# Substitutions in a nanobody against a fungal acylphosphatase

The target is an acylphosphatase from Tremellomycetes: MPHDTMELITFKVTGVVQGVSFRYYTQREALSLGLRGWCHNHPDESVEGVAVGDKDEIAQFTKYLHRGPKYAQVAHVDVVKVAQPSEAQIAEAMGEGSGDRQFEIRRWRG

The starting nanobody, numbered sequentially along the chain shown: QVQLVESGGGLVQVGGSLRLSCVVSGSILSLGVMGWYRQAPGKRREMVADITSSGRISYAGSVKGRFTISRDNAKKTSYLQMNNVKPEDTGVYYCRLLAASEYWGQGTQVTVSS

Co-folded model of the target and the binder:
């Protein structure tokens, strides 16, 4: 994809979203869309994360976040977007650890 | 490089009030979720309050009704107003920013004394 269509989002999903496999299905959706990133369960009972990829796939992913998996009750999705993120911004958002081509489920470590 | 600096900690009497501030400095393209966490000696760091970029607020049950989080995006600052403090509120208070990455401050000590 052309570099100028890339987007990076940070997201926070609130509602009944923990204990309903939200992170698992979020990972599956991200991988099916070719997105990189991560998500974790946050102590305030939300799901937070980061996704990087083409703007069209980010739009589809955001749509999924508003819906969630079968047993979730999504109340709100807060998204902060960076258009055309630099490689440094992407690297910072992904952090160290896994390969750059995957979407990870992480544990919040505080 | 993004830095978060807490201020406003110190000694406060039981039932008193204290206001903490957290200033975000450095180059940042957008502010995301801002929050406050605390850690008492020998305990894990626990969430106190969060406020999203849209202004949605969450509190830990132990502080609800006593503490208030707010933010001033123009000053890149979040605030934690602590009212009716209790001995169990003693600890190091850390601010958090979730933006393109997760950032933490170095902490400010709050000690509640009788």
């Amino acid at each position: 994809m052309p570099h100028d269509t890339m987007e990076l989002i940070t997201f926070k999903v609130t509602g009944v979203v923990q204990g309903v496999s939200f992170r698992y299905y979020t990972q599956r959706e991200a991988l099916s869309l070719g997105l990189r990133g991560w998500c974790h369960n946050h102590p305030d009972e939300s799901v937070e994360g980061v996704a990087v990829g083409d703007k069209d796939e980010i739009a589809q992913f955001t749509k999924y976040l508003h819906r969630g998996p079968k047993y979730a009750q999504v109340a709100h999705v807060d998204v902060v977007k960076v258009a055309q993120p630099s490689e440094a911004q992407i690297a910072e958002a992904m952090g160290e650890g896994s390969g750059d081509r995957q979407f990870e489920i992480r544990r919040w470590r505080g | 490089q993004v830095q978060l600096v807490e201020s406003g900690g110190g000694l406060v009497q039981v039932g008193g009030s204290l206001r903490l501030s957290c200033v975000v400095s450095g180059s940042i393209l957008s502010l995301g979720v801002m929050g406050w966490y605390r850690q008492a000696p020998g305990k894990r760091r626990e969430m106190v309050a969060d406020i999203t970029s849209s202004g949605r607020i969450s509190y830990a049950g132990s502080v609800k009704g006593r503490f208030t989080i707010s933010r001033d995006n123009a000053k890149k600052t979040s605030y934690l107003q602590m009212n009716n403090v209790k001995p169990e509120d003693t600890g190091v208070y850390y601010c958090r920013l979730l933006a393109a990455s997760e950032y933490w401050g170095q902490g400010t000590q709050v000690t509640v004394s009788s």

Structures and outcomes here are all computed: a structure prediction model's view of the interface decides each ranking, and no assay has tested any of them.

Round 1. The substitution is R96L, in CDR3. In the starting design, the binder's Arg96 hydrogen-bonds to the target's His42 and forms a salt bridge with the target's Glu48. Leucine at this position ranks far worse, so the starting design remains the best design so far. The model no longer places the binder confidently on the target, which leaves no new contacts to read. A likely reason is charge: leucine is about as greasy as a side chain gets and cannot pair with an acidic glutamate.

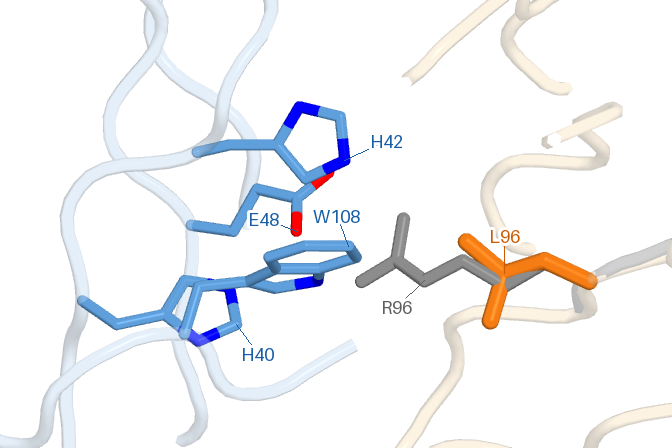
R96L in close-up, with the old side chain in gray, the new one in orange and the target's His40, His42, Glu48 and Trp108 in blue. Here and below, any dashes link polar atoms that lie close in one sampled model; the discussion ignores those that don't recur across predictions.

Round 2. The substitution is G32L, in CDR1. Gly32 has no side chain and only grazes the target's Val80. With leucine the design ranks better and becomes the best design so far. Leu32 now rests against the target's Thr10, Phe11, Asp78, Val79 and Val80, while the binder's Arg56 loses its salt bridge with the target's Asp78. The gain probably comes from the added nonpolar surface, which the model appears to value above the lost charge pair in this design.

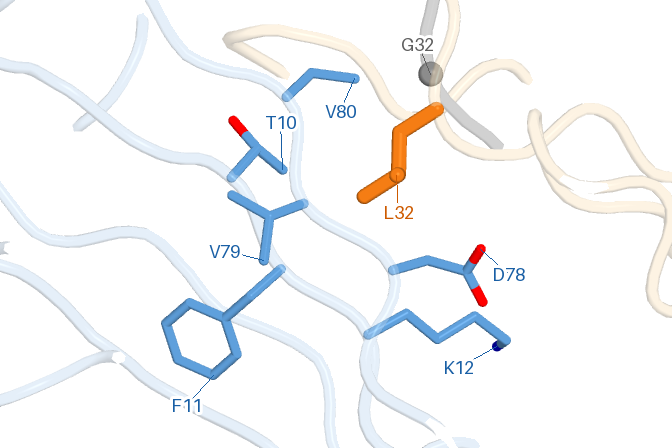
G32L in close-up, with the target's Thr10, Phe11, Lys12, Asp78, Val79 and Val80.

Round 3. Four substitutions arrive together: L29I and V33I in CDR1, S58T in CDR2 and E102Q in CDR3. Beforehand, the binder's Leu29 lightly touches the target's Gln89, Val33 lies against Lys12, Ser58 brushes Asp44 and Glu102 brushes Trp108. The combination is predicted to be helpful, and all four are carried forward. Ile29 now packs against the target's Val82 and Gln89, and Gln102 packs against Trp108 and hydrogen-bonds to the backbone of Arg109. Ile33 and Thr58 touch what their predecessors did. Arg56 regains its salt bridge with the target's Asp78, though Met47 loses its packing on Asp44 and Thr52 its packing on Lys12. The contacts at 29 and 102 look favorable, but nothing here separates the four contributions.

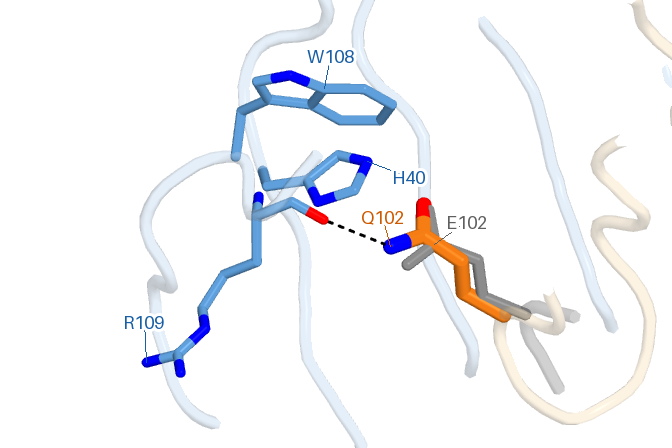
E102Q in close-up, with the target's His40, Trp108 and Arg109.

Round 4. The substitution is R56S, in CDR2. Arg56 packs against the target's His76 and forms a salt bridge with Asp78. The serine variant scores far below the best design so far, which stays unchanged. Ser56 makes only slight contact with His76 and Asp78, while the binder's Tyr37 gains packing on His42. Serine is short and uncharged, so the lost charge pair and packing are the likely cost.

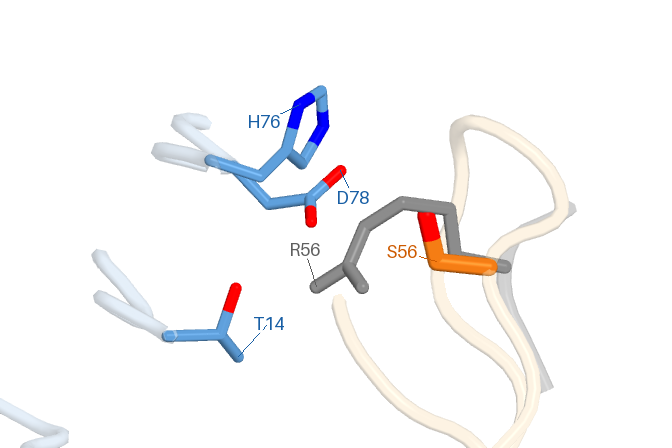
R56S in close-up, with the target's Thr14, His76 and Asp78.

Round 5. The substitution is L32I, at the CDR1 position filled in round 2. Leu32 packs against the target's Thr10, Phe11, Asp78, Val79 and Val80. Isoleucine, a side chain of the same size and greasiness, is predicted to be strongly harmful and is not kept. Ile32 still packs against the same target residues, so its own contacts do not explain the drop. Elsewhere, Arg56 loses its salt bridge with Asp78, and Gln102 its hydrogen bond to the backbone of Arg109. Isoleucine branches closer to the backbone than leucine does, and that difference in shape may matter here.

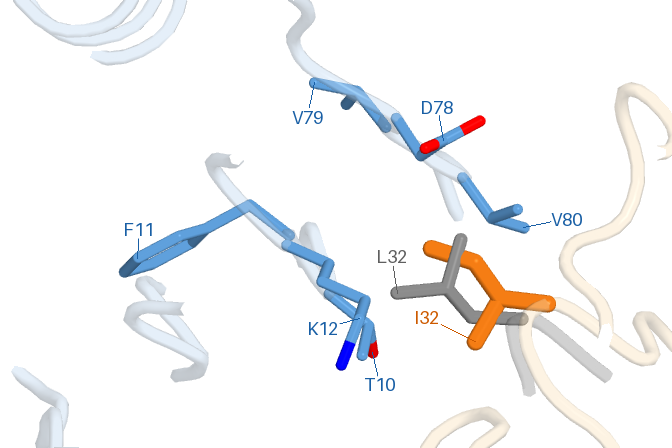
L32I in close-up, with the target's Thr10, Phe11, Lys12, Asp78, Val79 and Val80.

Round 6. The substitution is L32G, which returns position 32 to its original glycine while the round 3 changes stay in place. It would remove the leucine's packing on the target's Thr10, Phe11, Asp78, Val79 and Val80. The design nevertheless ranks better, and Gly32 is carried forward. Gly32 merely grazes Val80, and the binder's Ser30 loses its packing on that same residue, while Met47 regains packing on Asp44. The contacts do not account for the gain. Since leucine ranked above glycine in round 2, the preference at 32 seems to depend on the rest of the binder.

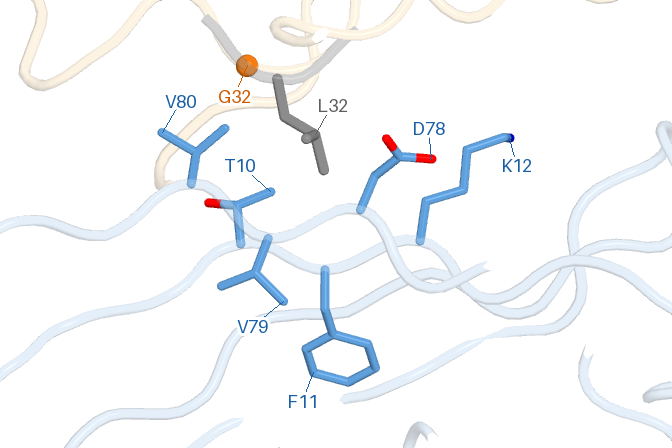
L32G in close-up, with the target's Thr10, Phe11, Lys12, Asp78, Val79 and Val80.

Round 7. The substitution is I33Q, in CDR1. Ile33 packs against the target's Lys12. Glutamine scores above it, giving a new best design so far. Gln33 keeps the packing on Lys12 and adds hydrogen bonds to the backbone of Phe11 and to Glu48. The binder's Thr52 also regains packing on Lys12, and Ser101 gains packing on Glu92. A polar side chain suits these polar partners, but with contacts improving elsewhere too, the hydrogen bonds may not be the cause.

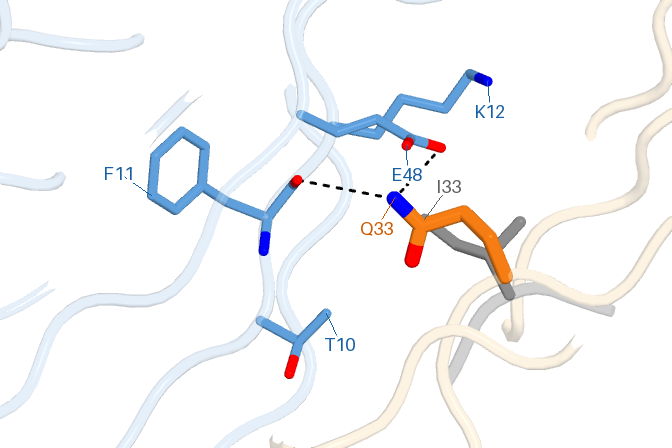
I33Q in close-up, with the target's Thr10, Phe11, Lys12 and Glu48.

Round 8. The substitution is T58N, in CDR2. Thr58 now packs against the target's Asp44. Asparagine ranks far lower, and Thr58 is retained. Asn58 makes only slight contact with Asp44. Gln33 loses its hydrogen bond to the backbone of Phe11, and Asp50 its salt bridge with Lys12. Asparagine lacks threonine's methyl group, which may weaken the packing, though the changes farther away could matter as much.

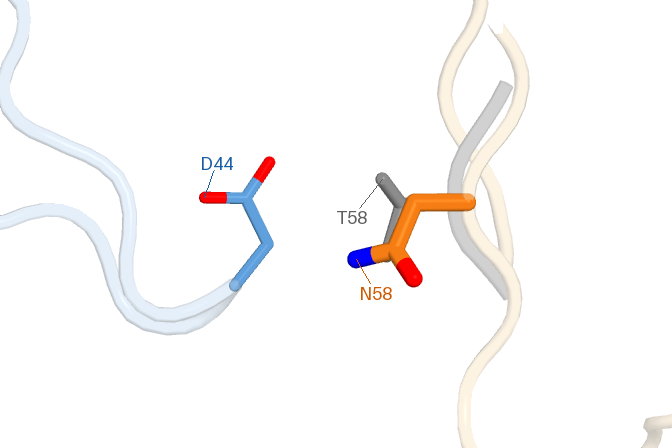
T58N in close-up, with the target's Asp44.

Round 9. The substitution is D50N, in CDR2. Asp50 forms a salt bridge with the target's Lys12, but also sits near the like-charged Asp44 and Glu48. Removing the charge is predicted to be very harmful, so Asp50 stays. Asn50 barely reaches Lys12, Gln33 loses both its hydrogen bonds, and Thr52 loses its packing on Lys12. New contacts by Tyr37 with His42, and by Ser101 and Tyr103 with Glu92, do not make up for this. Attraction to the lysine apparently outweighs repulsion from the acidic neighbors.

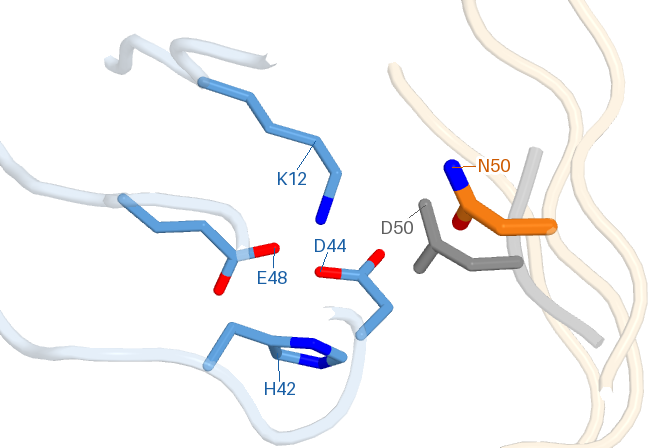
D50N in close-up, with the target's Lys12, His42, Asp44 and Glu48.

Round 10. The substitution is L31S, in CDR1. Leu31 makes only light contact with the target's Val80. Serine nonetheless ranks far worse and is dropped. Ser31 touches Val80 just as lightly, while Gln33 loses its hydrogen bond to the backbone of Phe11, Thr52 its hydrogen bond to Asp78, and Arg56 its salt bridge with Asp78. The direct contact cannot explain so large a fall; a preference for a greasy side chain near Val80 is possible.

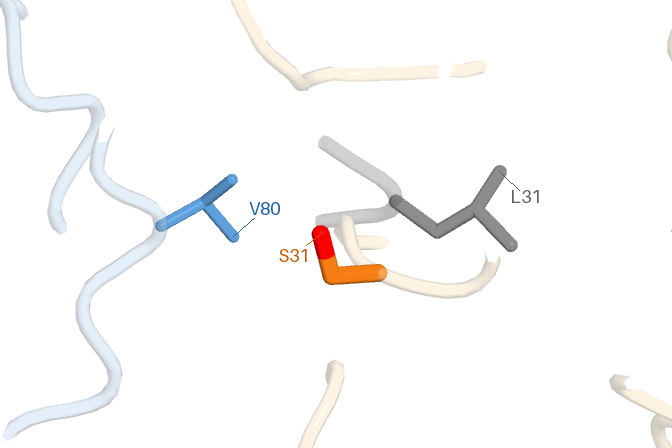
L31S in close-up, with the target's Val80.

Round 11. The substitution is R96W, in CDR3. In the best design so far, Arg96 forms a salt bridge with the target's Glu48 and packs against Trp108. Tryptophan scores far below arginine, and the best design stands. The model again finds no placement it trusts. Tryptophan offers an aromatic surface but no positive charge for Glu48, which is the likely problem.

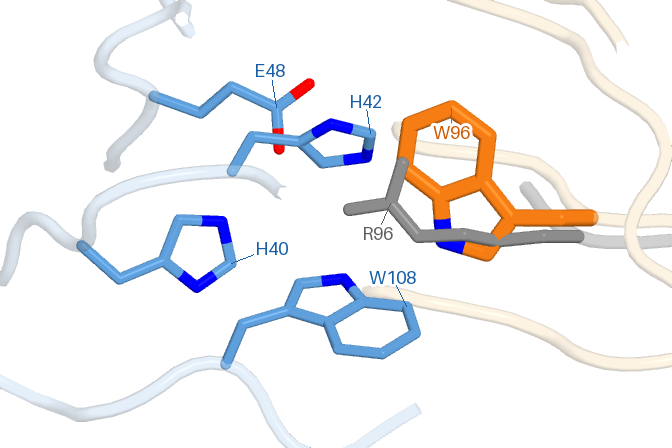
R96W in close-up, with the target's His40, His42, Glu48 and Trp108.

Round 12. The substitution is R96D, at the same position with the same contacts to Glu48 and Trp108 at stake. Aspartate is predicted to be severely harmful, and Arg96 is kept. Here too the predicted pose is unreliable. Aspartate reverses the charge, so repulsion from the target's Glu48 would be expected in place of attraction.

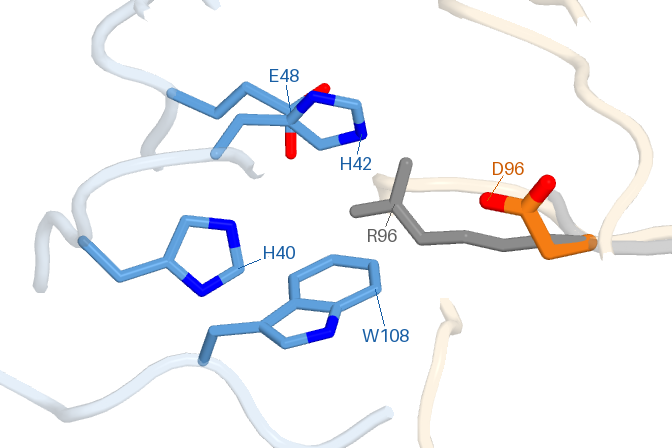
R96D, laid onto the earlier design's pose, with the target's His40, His42, Glu48 and Trp108.

Round 13. The substitution is Q33V, in CDR1. Gln33 packs against the target's Lys12 and hydrogen-bonds to the backbone of Phe11 and to Glu48. Valine is predicted to be harmless: it ranks about level with glutamine, and Gln33 remains in the best design so far. Val33 keeps the packing on Lys12 but makes neither hydrogen bond. This suggests that those bonds add little to the ranking, and that the gain in round 7 may have had another source.

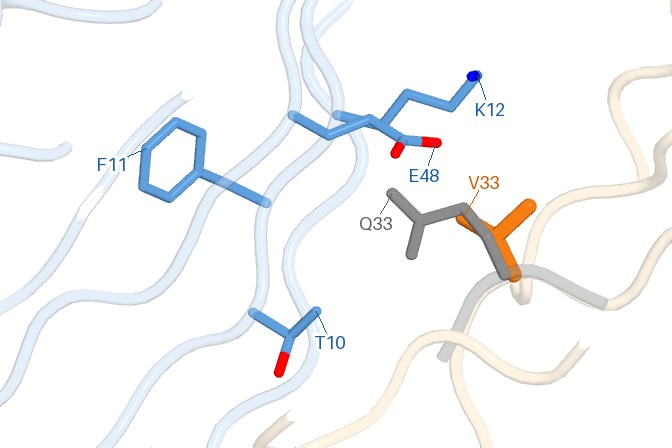
Q33V in close-up, with the target's Thr10, Phe11, Lys12 and Glu48.

Round 14. The substitution is R96H, again replacing the arginine that pairs with the target's Glu48 and packs against Trp108. Histidine ranks far lower, and the best design so far is unchanged. No dependable pose results. Histidine is shorter than arginine and mostly uncharged at neutral pH, so it is probably a poor stand-in.

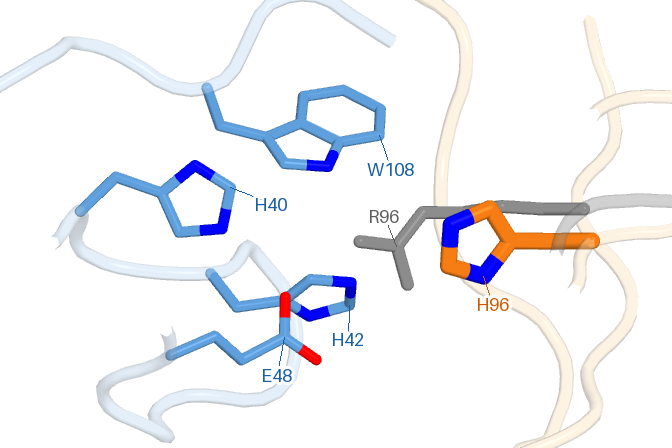
R96H in close-up, with the target's His40, His42, Glu48 and Trp108.

Round 15. The substitution is T58R, in CDR2, where Thr58 packs against the target's Asp44. Despite the acidic neighbor, arginine scores far below threonine, and Thr58 stays. The model loses confidence in how the binder sits. Arginine's charge could in principle suit Asp44, so its much greater bulk is the likelier difficulty.

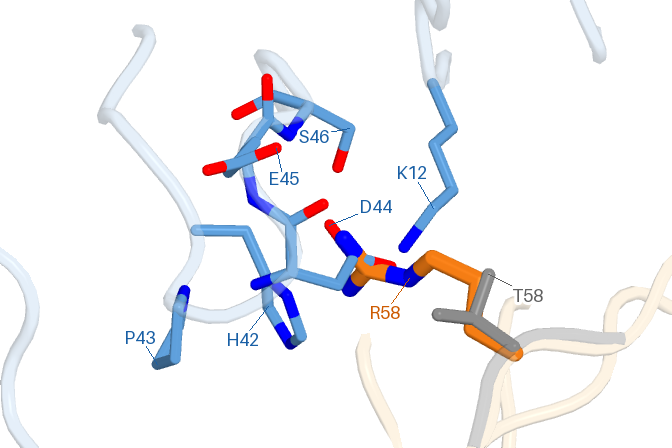
T58R, laid onto the earlier design's pose, with the target's Lys12, His42, Pro43, Asp44, Glu45 and Ser46.

Round 16. The substitution is L31E, in CDR1, where Leu31 lightly touches the target's Val80. Glutamate is predicted to be strongly harmful and is not adopted. Glu31 touches Val80 no more than leucine did. Ile29 loses its packing on Gln89 and Gln33 loses its hydrogen bonds, while Ile28 gains packing on Gln89. A charged group gains nothing from a nonpolar valine, which may contribute, but the local contacts leave most of the drop unexplained.

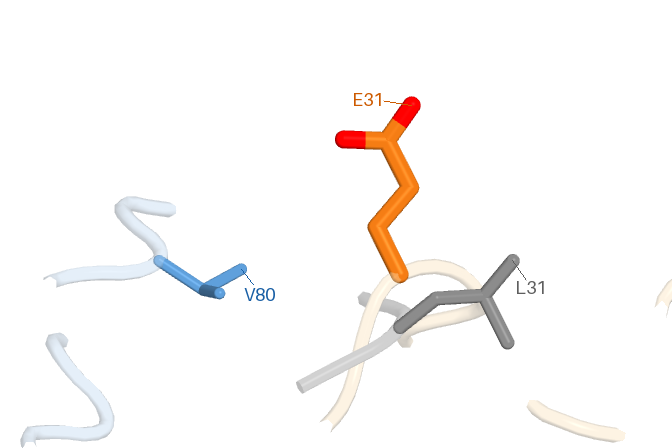
L31E in close-up, with the target's Val80.

The best design overall is the one reached in round 7. It differs from the start by L29I, V33Q, S58T and E102Q, and is predicted to rank far above it: QVQLVESGGGLVQVGGSLRLSCVVSGSIISLGQMGWYRQAPGKRREMVADITSSGRITYAGSVKGRFTISRDNAKKTSYLQMNNVKPEDTGVYYCRLLAASQYWGQGTQVTVSS

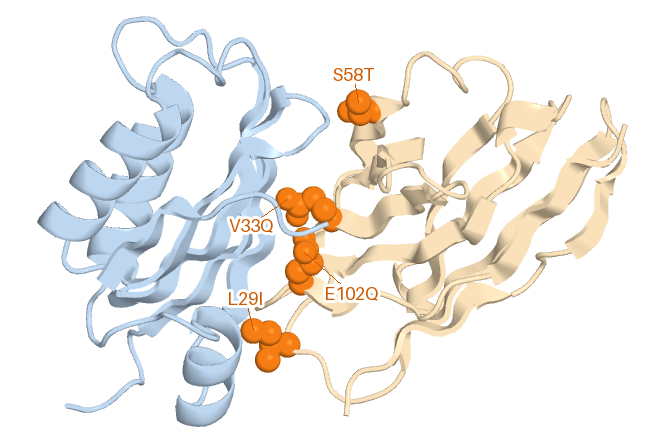
The whole complex, with the target in pale blue, the binder in pale orange and the side chains that differ from the start as orange spheres.

What does this target want from a binder? The predictions most clearly favor charges matched to its own. Position 96 calls for arginine, facing the target's Glu48 and Trp108; leucine, tryptophan, aspartate and histidine all fail there. Arg56 opposite Asp78 and Asp50 opposite Lys12 also look important, though each was tested with only one replacement. Position 58 favors a small threonine beside Asp44, and both asparagine and bulky arginine are best avoided. Position 31 favors leucine over serine or glutamate, for reasons the contacts do not show. Position 33 is more tolerant: glutamine and valine rank about equally, and glutamine ranks above isoleucine. At position 32, glycine suits the best design, leucine helped only in an earlier one, and isoleucine did poorly. Ile29 and Gln102 make plausible contacts with Gln89 and Trp108, but they arrived together with other changes, so their separate value is unknown. Leu98, against Thr10, Trp38 and Glu48, and Trp104, against Trp108 and Gly110, complete the modelled interface; neither was varied, so keeping them is a cautious choice, not a tested one.